User: The target is bis(5'-nucleosyl)-tetraphosphatase [asymmetrical] from Caligidae.

Target sequence: MTVVRASGFIIFRRASKGLEYLLLKASYGSKHWTPPKGHVDPGESIMETAIRETREESGLQPSTDFKILQDYQKVLKYEVKSHKDGVIRSKETIYFLGEMLPEAKDVILSEEHTEFKWVSLADYAKISEFPDFLNALTEVEKFIKDQ

Starting minibinder: SRLLPATPAEIEQARSVVARLRALYDEGELPALAESPPDSPRVEEARELKIEIRKLKTPRGQRALAAAGISEAEFRRYAAPFLRALRRALDGGR

The two are predicted to dock like this:
Amino acid sequence: MTVVRASGFIIFRRASKGLEYLLLKASYGSKHWTPPKGHVDPGESIMETAIRETREESGLQPSTDFKILQDYQKVLKYEVKSHKDGVIRSKETIYFLGEMLPEAKDVILSEEHTEFKWVSLADYAKISEFPDFLNALTEVEKFIKDQ
Amino acid sequence: SRLLPATPAEIEQARSVVARLRALYDEGELPALAESPPDSPRVEEARELKIEIRKLKTPRGQRALAAAGISEAEFRRYAAPFLRALRRALDGGR
């Protein structure tokens, strides 16, 4: 059984009430809120995947819309049971960290997502279904604030 | 600025990719793809087709489509539902 690998970006901005993070809502499936992310394609590095998926799903690109915070990443490892065949598969999602730039353009969704939101950590905690991602975002916020 | 014309091989590849996408759409194969396990041969083949779709989204790929007589709207008509089905096949709940 092959480990499923995905990557993406936790992208934040500094708003008047504090730090906010970009989440997208998928148009199909369980319709969870996650950062932009997607599966690693053949021949891509995990960073190349993260950049491509972020651009495809949100329209945002490094250097023009957000700054990559060098050498920071979060790795989430978990198991997913498929409702299609009942098989439990290991999944690894790697998130890099990006900070919105002042001249960033607006988010532009693809057909694969119905909504986007900029949410504070506190507001995410109210709707979180995944304790490991909530913990990851908590650690990300501590990192950002310690800069 | 203006780039060199698409080659005959690029034009034929563009035609072949869209014909494959159209066949999947017209023959009702996209629901089966969406319900396929993420490590199945059907999904593996679909991931390779996705790479070809990405190539056609580039400016050079768009010139190949135009030279093949395939509009951007026609390409999206068949590519979009395919990409949705593939995302569903890969969606494990997270």

Expert: All structures and binding outcomes here are computed predictions, not measurements.

User: Binder R54 forms a salt bridge with target D41, while binder R94 lies against target Y78 and F130 and pairs with D132. Does the R54E, R94I variant gain or lose affinity?

Expert: It loses predicted affinity, and no reliable binding mode emerges. Placing an acid near target D41 and removing the partner of D132 could both hurt. The starting sequence remains the working design.

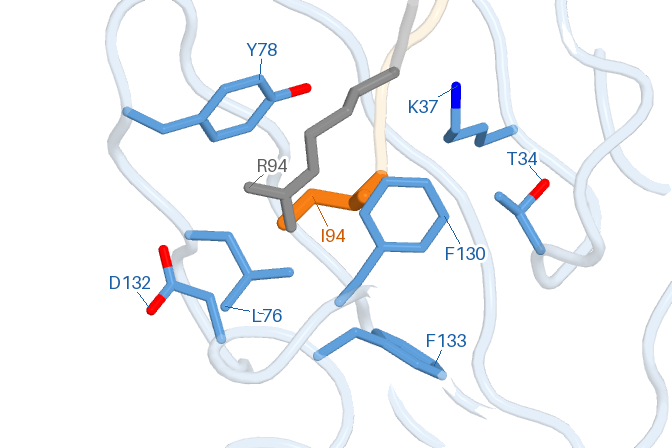
Binder R94I near target Y78, F130 and D132, with the old side chain gray, the new one orange and target residues blue. Only one of the repeated predictions is pictured each time, with dashes for its possible hydrogen bonds; the text follows the consensus of the predictions, so the two can differ.

User: Binder E45, in helix 3, makes no lasting target contact. Does E45R make the binder less sticky?

Expert: No, it is predicted to be about equally sticky. Arginine finds no steady partner either, which probably explains why the charge reversal is tolerated. It is not kept.

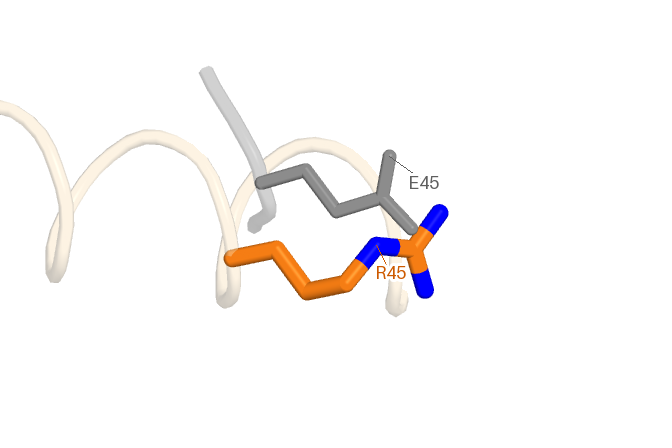
Binder E45R, with no target residue close enough to draw.

User: Binder K50 pairs with target D41 and E53, and binder A89 makes a backbone hydrogen bond to target K84. Do K50Y and A89P leave binding intact?

Expert: No, they impair predicted binding, leave the binder's placement uncertain and are dropped. Tyrosine lacks lysine's charge, and proline may distort helix 5, but their effects cannot be separated.

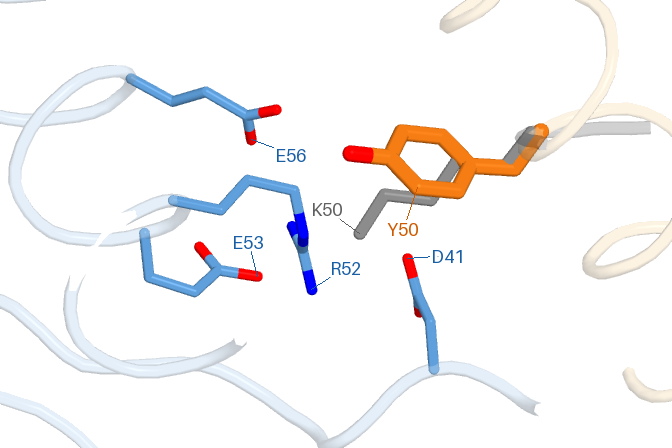
Binder K50Y laid onto the earlier pose, near target D41, R52, E53 and E56.

User: In helix 5, binder R87 forms salt bridges with target E53 and E57, and binder R88 touches target Y28 and K84. How would binding shift with R87N and R88Y?

Expert: It is expected to stay about the same, so neither is kept. N87 hydrogen-bonds to target E112, and Y88 to target H83. These and new contacts elsewhere may offset the lost salt bridges.

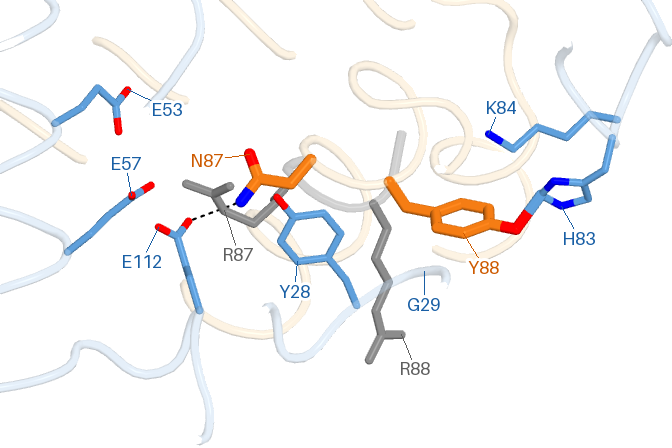
Binder R87N and R88Y among target Y28, E53, E57, H83 and E112.

User: Binder I51 in helix 3 rests on target P42, and binder R84 in helix 5 grazes target E111 and E112. Judge I51V with R84P: does binding drop?

Expert: No, predicted binding climbs, and both enter the working design. V51 still meets target P42, now joined by binder E48, while P84 has no steady partner. These small changes do not clearly explain the gain.

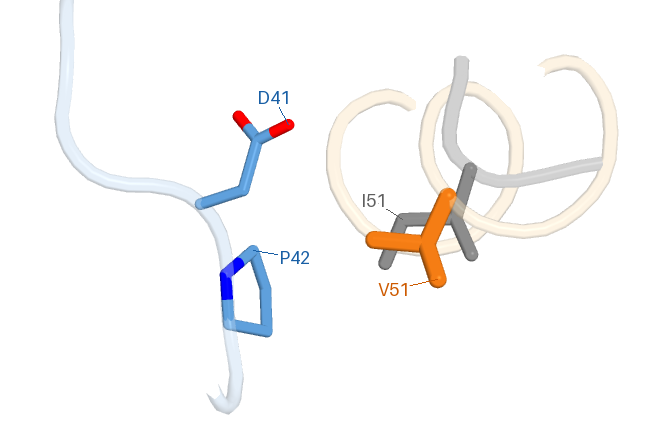
Binder I51V beside target D41 and P42.

User: Binder K50 now pairs with target D41, and binder R87 with target E53, E57 and E112. Is the effect of K50H and R87H on affinity positive, negative or null?

Expert: Negative in the prediction, so both are discarded. H50 hydrogen-bonds to target D41, but H87 only brushes target Y28 and E112. Short and mostly uncharged, histidine probably replaces these salt bridges poorly.

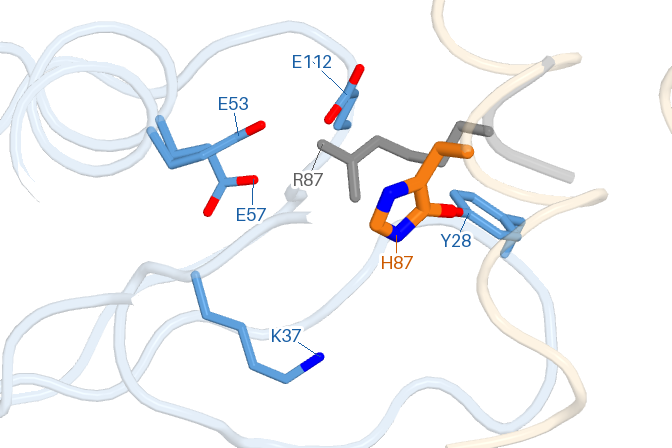
Binder R87H near target Y28, E53, E57 and E112.

User: Binder L90, in helix 5, leans on target H39. Does L90T gain or lose affinity against the working design?

Expert: It loses modelled affinity, so leucine stays. Threonine still touches target H39 and adds a backbone hydrogen bond, but binder P37 leaves target D85. A short, beta-branched side chain may suit this helical position poorly.

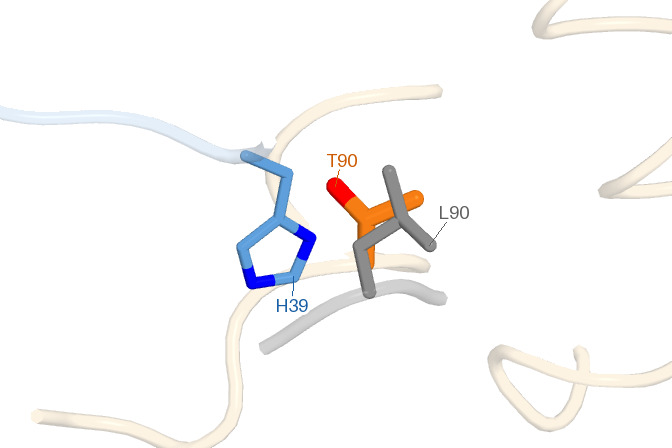
Binder L90T beside target H39.

User: In the binder's loops, D39 pairs with target R89, and G93 makes backbone hydrogen bonds to target S30 and H32. Is the D39N, G93A variant less sticky?

Expert: Yes, it is predicted to be less sticky and is set aside. N39 only skims target R89, and A93 scarcely reaches target H32. Losing either the charge or glycine's flexibility could be responsible.

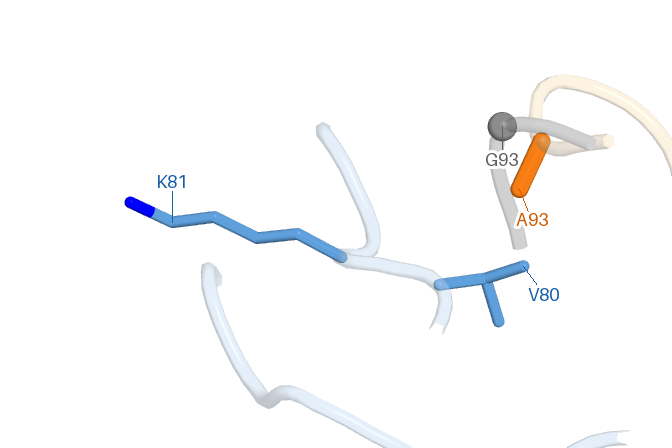
Binder G93A near target V80 and K81.

User: Binder loop residue S36 makes only glancing contact with target K84. Does S36N leave binding intact?

Expert: Yes, it improves predicted binding and joins the working design. N36 merely grazes target S82 and K84, but binder P37, P38 and K57 gain contacts with target R89, V4 and E111, respectively. Although other contacts disappear, the loop may settle more favorably.

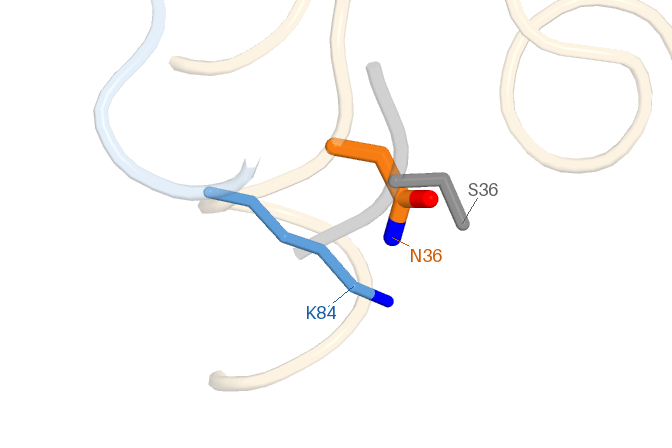
Binder S36N beside target K84.

User: Binder P37 rests on target D85 and R89. Binder R94 contacts target Y78, F130 and D132, with backbone hydrogen bonds to K37, Y78 and K91. How would P37Y and R94V shift binding?

Expert: It is expected to weaken greatly, so neither is kept. Y37 retains its neighbors and adds target K84, whereas V94 only brushes target H83. The loss of arginine's network is the likelier cause, though it is not isolated.

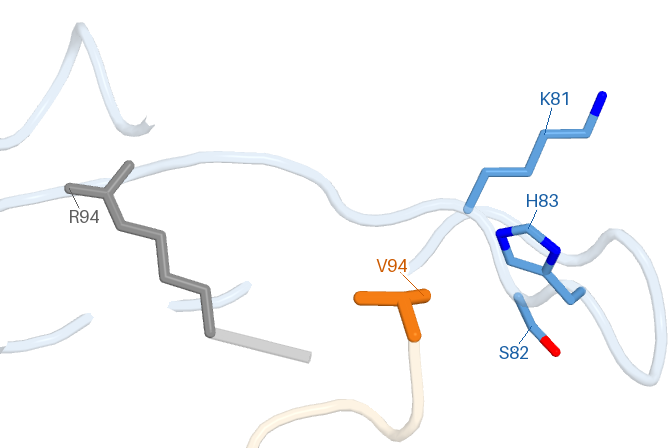
Binder R94V near target K81, S82 and H83, with the old binder laid onto the new pose.

User: Binder D39 pairs with target R89, and binder L90 touches target H39. Judge D39N with L90E: does binding drop?

Expert: No, computed binding climbs, and both are carried forward. N39 hydrogen-bonds to target H39 and the backbone of V3, while E90 stays against target H39. The new bonds may outweigh the lost salt bridge, but D39N also appears in the unfavorable G93A variant, so neither substitution earns sole credit.

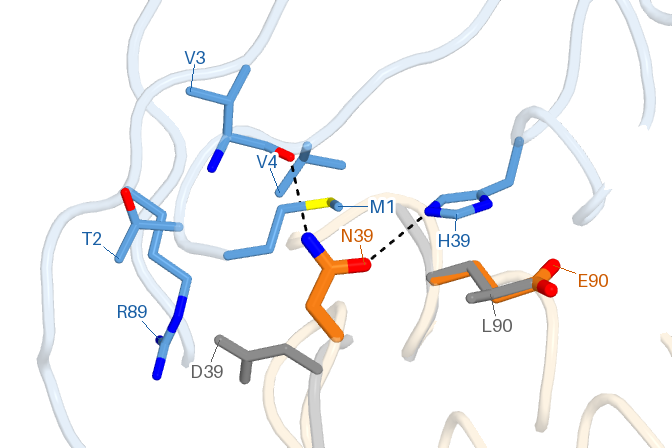
Binder D39N and L90E near target V3, H39 and R89.

User: Binder R87 touches target Y28 and E112, bonds to the backbone of K37 and pairs with E53 and E57. Is the effect of R87V positive, negative or null?

Expert: Strongly negative for predicted affinity, with no dependable docking, so it is rejected. Valine can make neither arginine's salt bridges nor the side-chain hydrogen bonds available to asparagine, probably leaving this acidic patch unsatisfied.

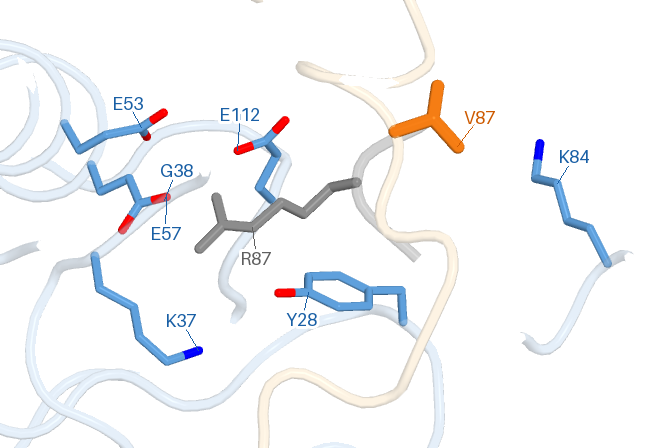
Binder R87V among target Y28, K37, E53, E57 and E112.

User: Binder N36 skims target S82 and K84, and binder R88 lies against target Y28. Does N36S with R88Q gain or lose affinity?

Expert: It loses a great deal of predicted affinity, and the working design stands. Q88 hydrogen-bonds to the backbone of target G29, but binder P37 and P38 lose contacts with target S82, R89 and V4. Restoring serine plausibly undoes the loop's earlier gain, and glutamine may contribute.

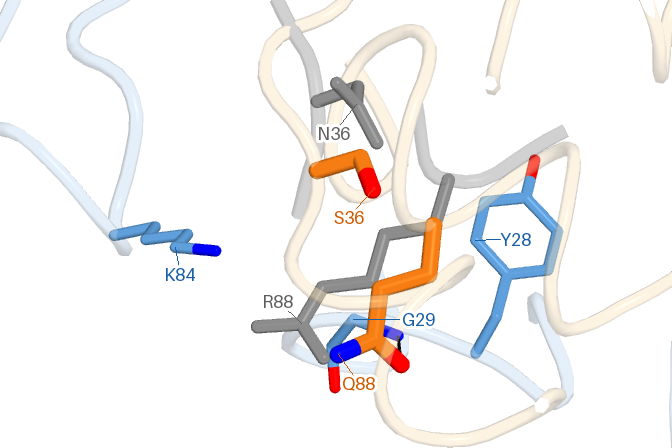
Binder R88Q and N36S near target Y28, G29 and K84.

User: Binder R54 pairs with target D41 and E56, and binder R94 still engages target Y78, F130 and D132. Do R54Y and R94V make the binder less sticky?

Expert: Yes, far less sticky by prediction, with no convincing bound arrangement. Both remove positive charges facing target acids, so either could be costly. Both arginines stay.

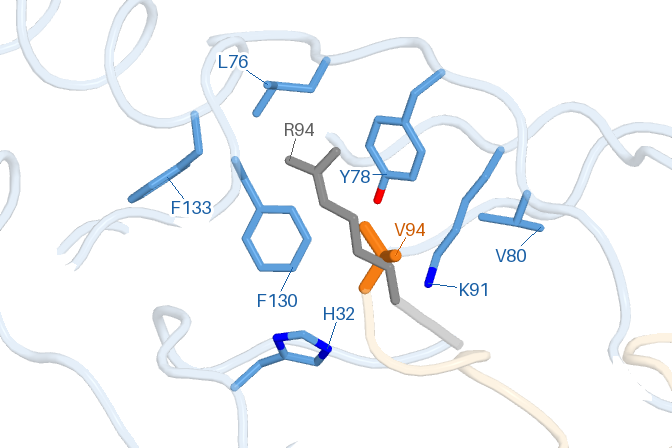
Binder R94V near target Y78, K91 and F130.

User: Binder R87 still reaches target Y28, K37, E53, E57 and E112. Does R87K leave binding intact?

Expert: Yes, and modelled binding improves, so lysine enters the working design. It keeps those contacts except the salt bridge to target E53. Its smaller charged tip may fit more comfortably, but the contacts alone do not explain the gain.

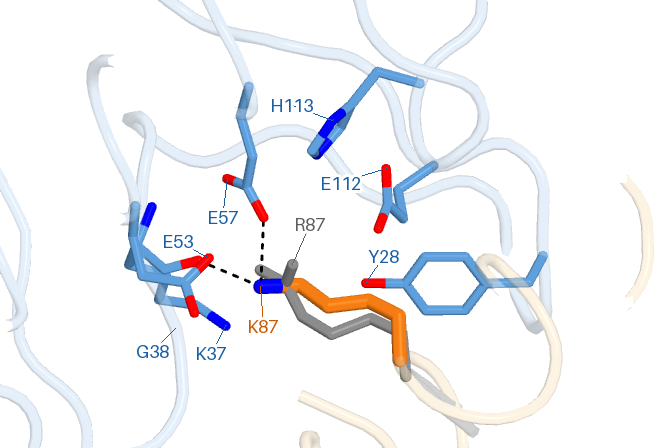
Binder R87K among target Y28, K37, E53, E57 and E112.

User: Binder R54 lies against target R52 and pairs with E56, while binder L83 in helix 5 touches target E111. How would R54Q and L83E shift binding?

Expert: It is predicted to weaken sharply, so neither is adopted. Q54 touches target E56 without a salt bridge, and E83 hardly reaches target S110, E111 and E112. Making the binder more negative opposite these acids is the likely problem.

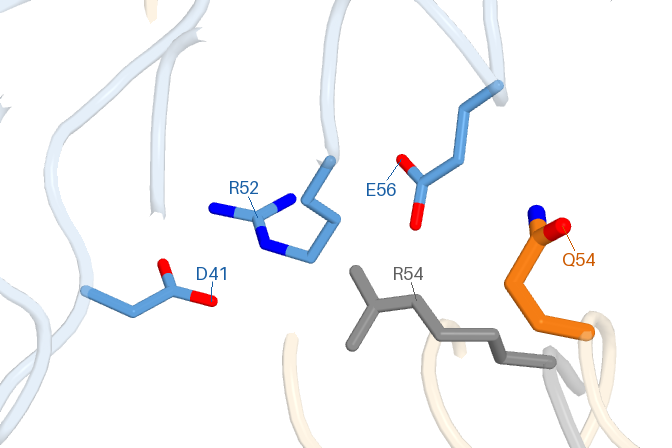
Binder R54Q near target D41, R52 and E56.

User: Binder R88 rests on target Y28 and G29, and binder loop residue G92 grazes target V80 and K81. Judge R88Q with G92D: does binding drop?

Expert: Yes, predicted binding drops, and the pair is discarded. Q88 bonds to the backbone of target G29, and D92 bonds to target S82 and pairs with R89. However, binder E35 and P37 lose contacts at that site, suggesting that aspartate competes with them.

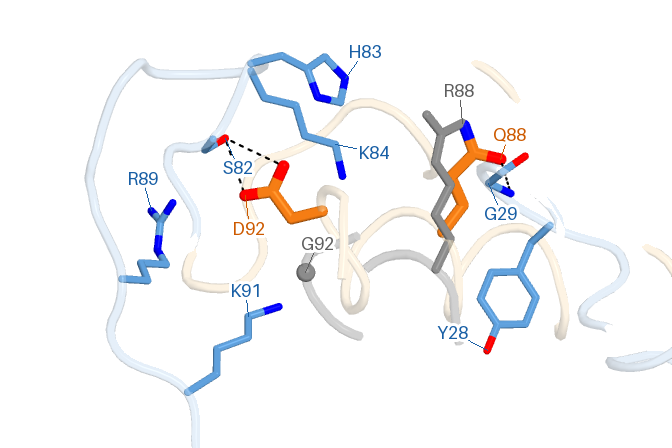
Binder G92D and R88Q near target Y28, G29, S82, K84 and R89.

User: With binder R88 still against target Y28 and G29, is the effect of R88E on affinity positive, negative or null?

Expert: Strongly negative in the prediction, with no trustworthy placement, so arginine stays. R88 has no salt bridge to lose, so the cause is unclear, though an acid may be unwelcome where helix 5 approaches the target's glutamates.

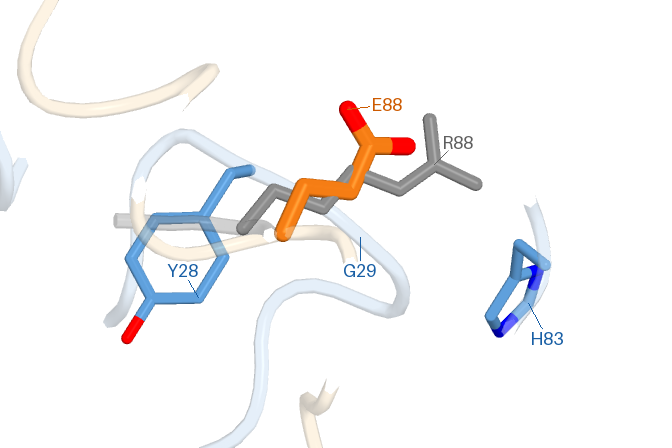
Binder R88E near target Y28, G29 and H83.

User: Which design is best overall?

Expert: The working design carrying S36N, D39N, I51V, R84P, R87K and L90E, which is predicted to bind far better than the start and has a confidently modelled interface.

Final sequence: SRLLPATPAEIEQARSVVARLRALYDEGELPALAENPPNSPRVEEARELKVEIRKLKTPRGQRALAAAGISEAEFRRYAAPFLPALKRAEDGGR

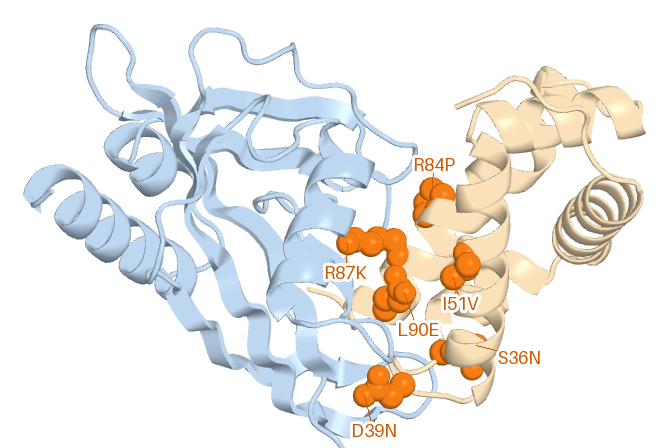
The final complex, with the target pale blue, the binder pale orange and side chains that differ from the start as orange spheres.

User: What does this target want from a binder?

Expert: The predictions favor long, positive side chains facing its acids: binder K50 and R54 toward target E53 and E56, binder K57 toward target E111, and binder 87 toward target E57, where lysine does better than arginine. They also favor keeping binder R94 against target Y78, F130 and D132, although it is never changed alone.

Around these, they favor asparagine at binder 36, with P37 and P38 resting on target S82, R89 and V4, and binder N39 and E90 together at target H39. Binder R88 suits target Y28 and G29, while binder V51 and P84 are supported only as a pair.

The predictions argue against valine at binder 87, glutamate at 88 and threonine at 90. With less certainty, they also discourage removing the charges at 50, 54 and 94, or replacing the glycines at 92 and 93.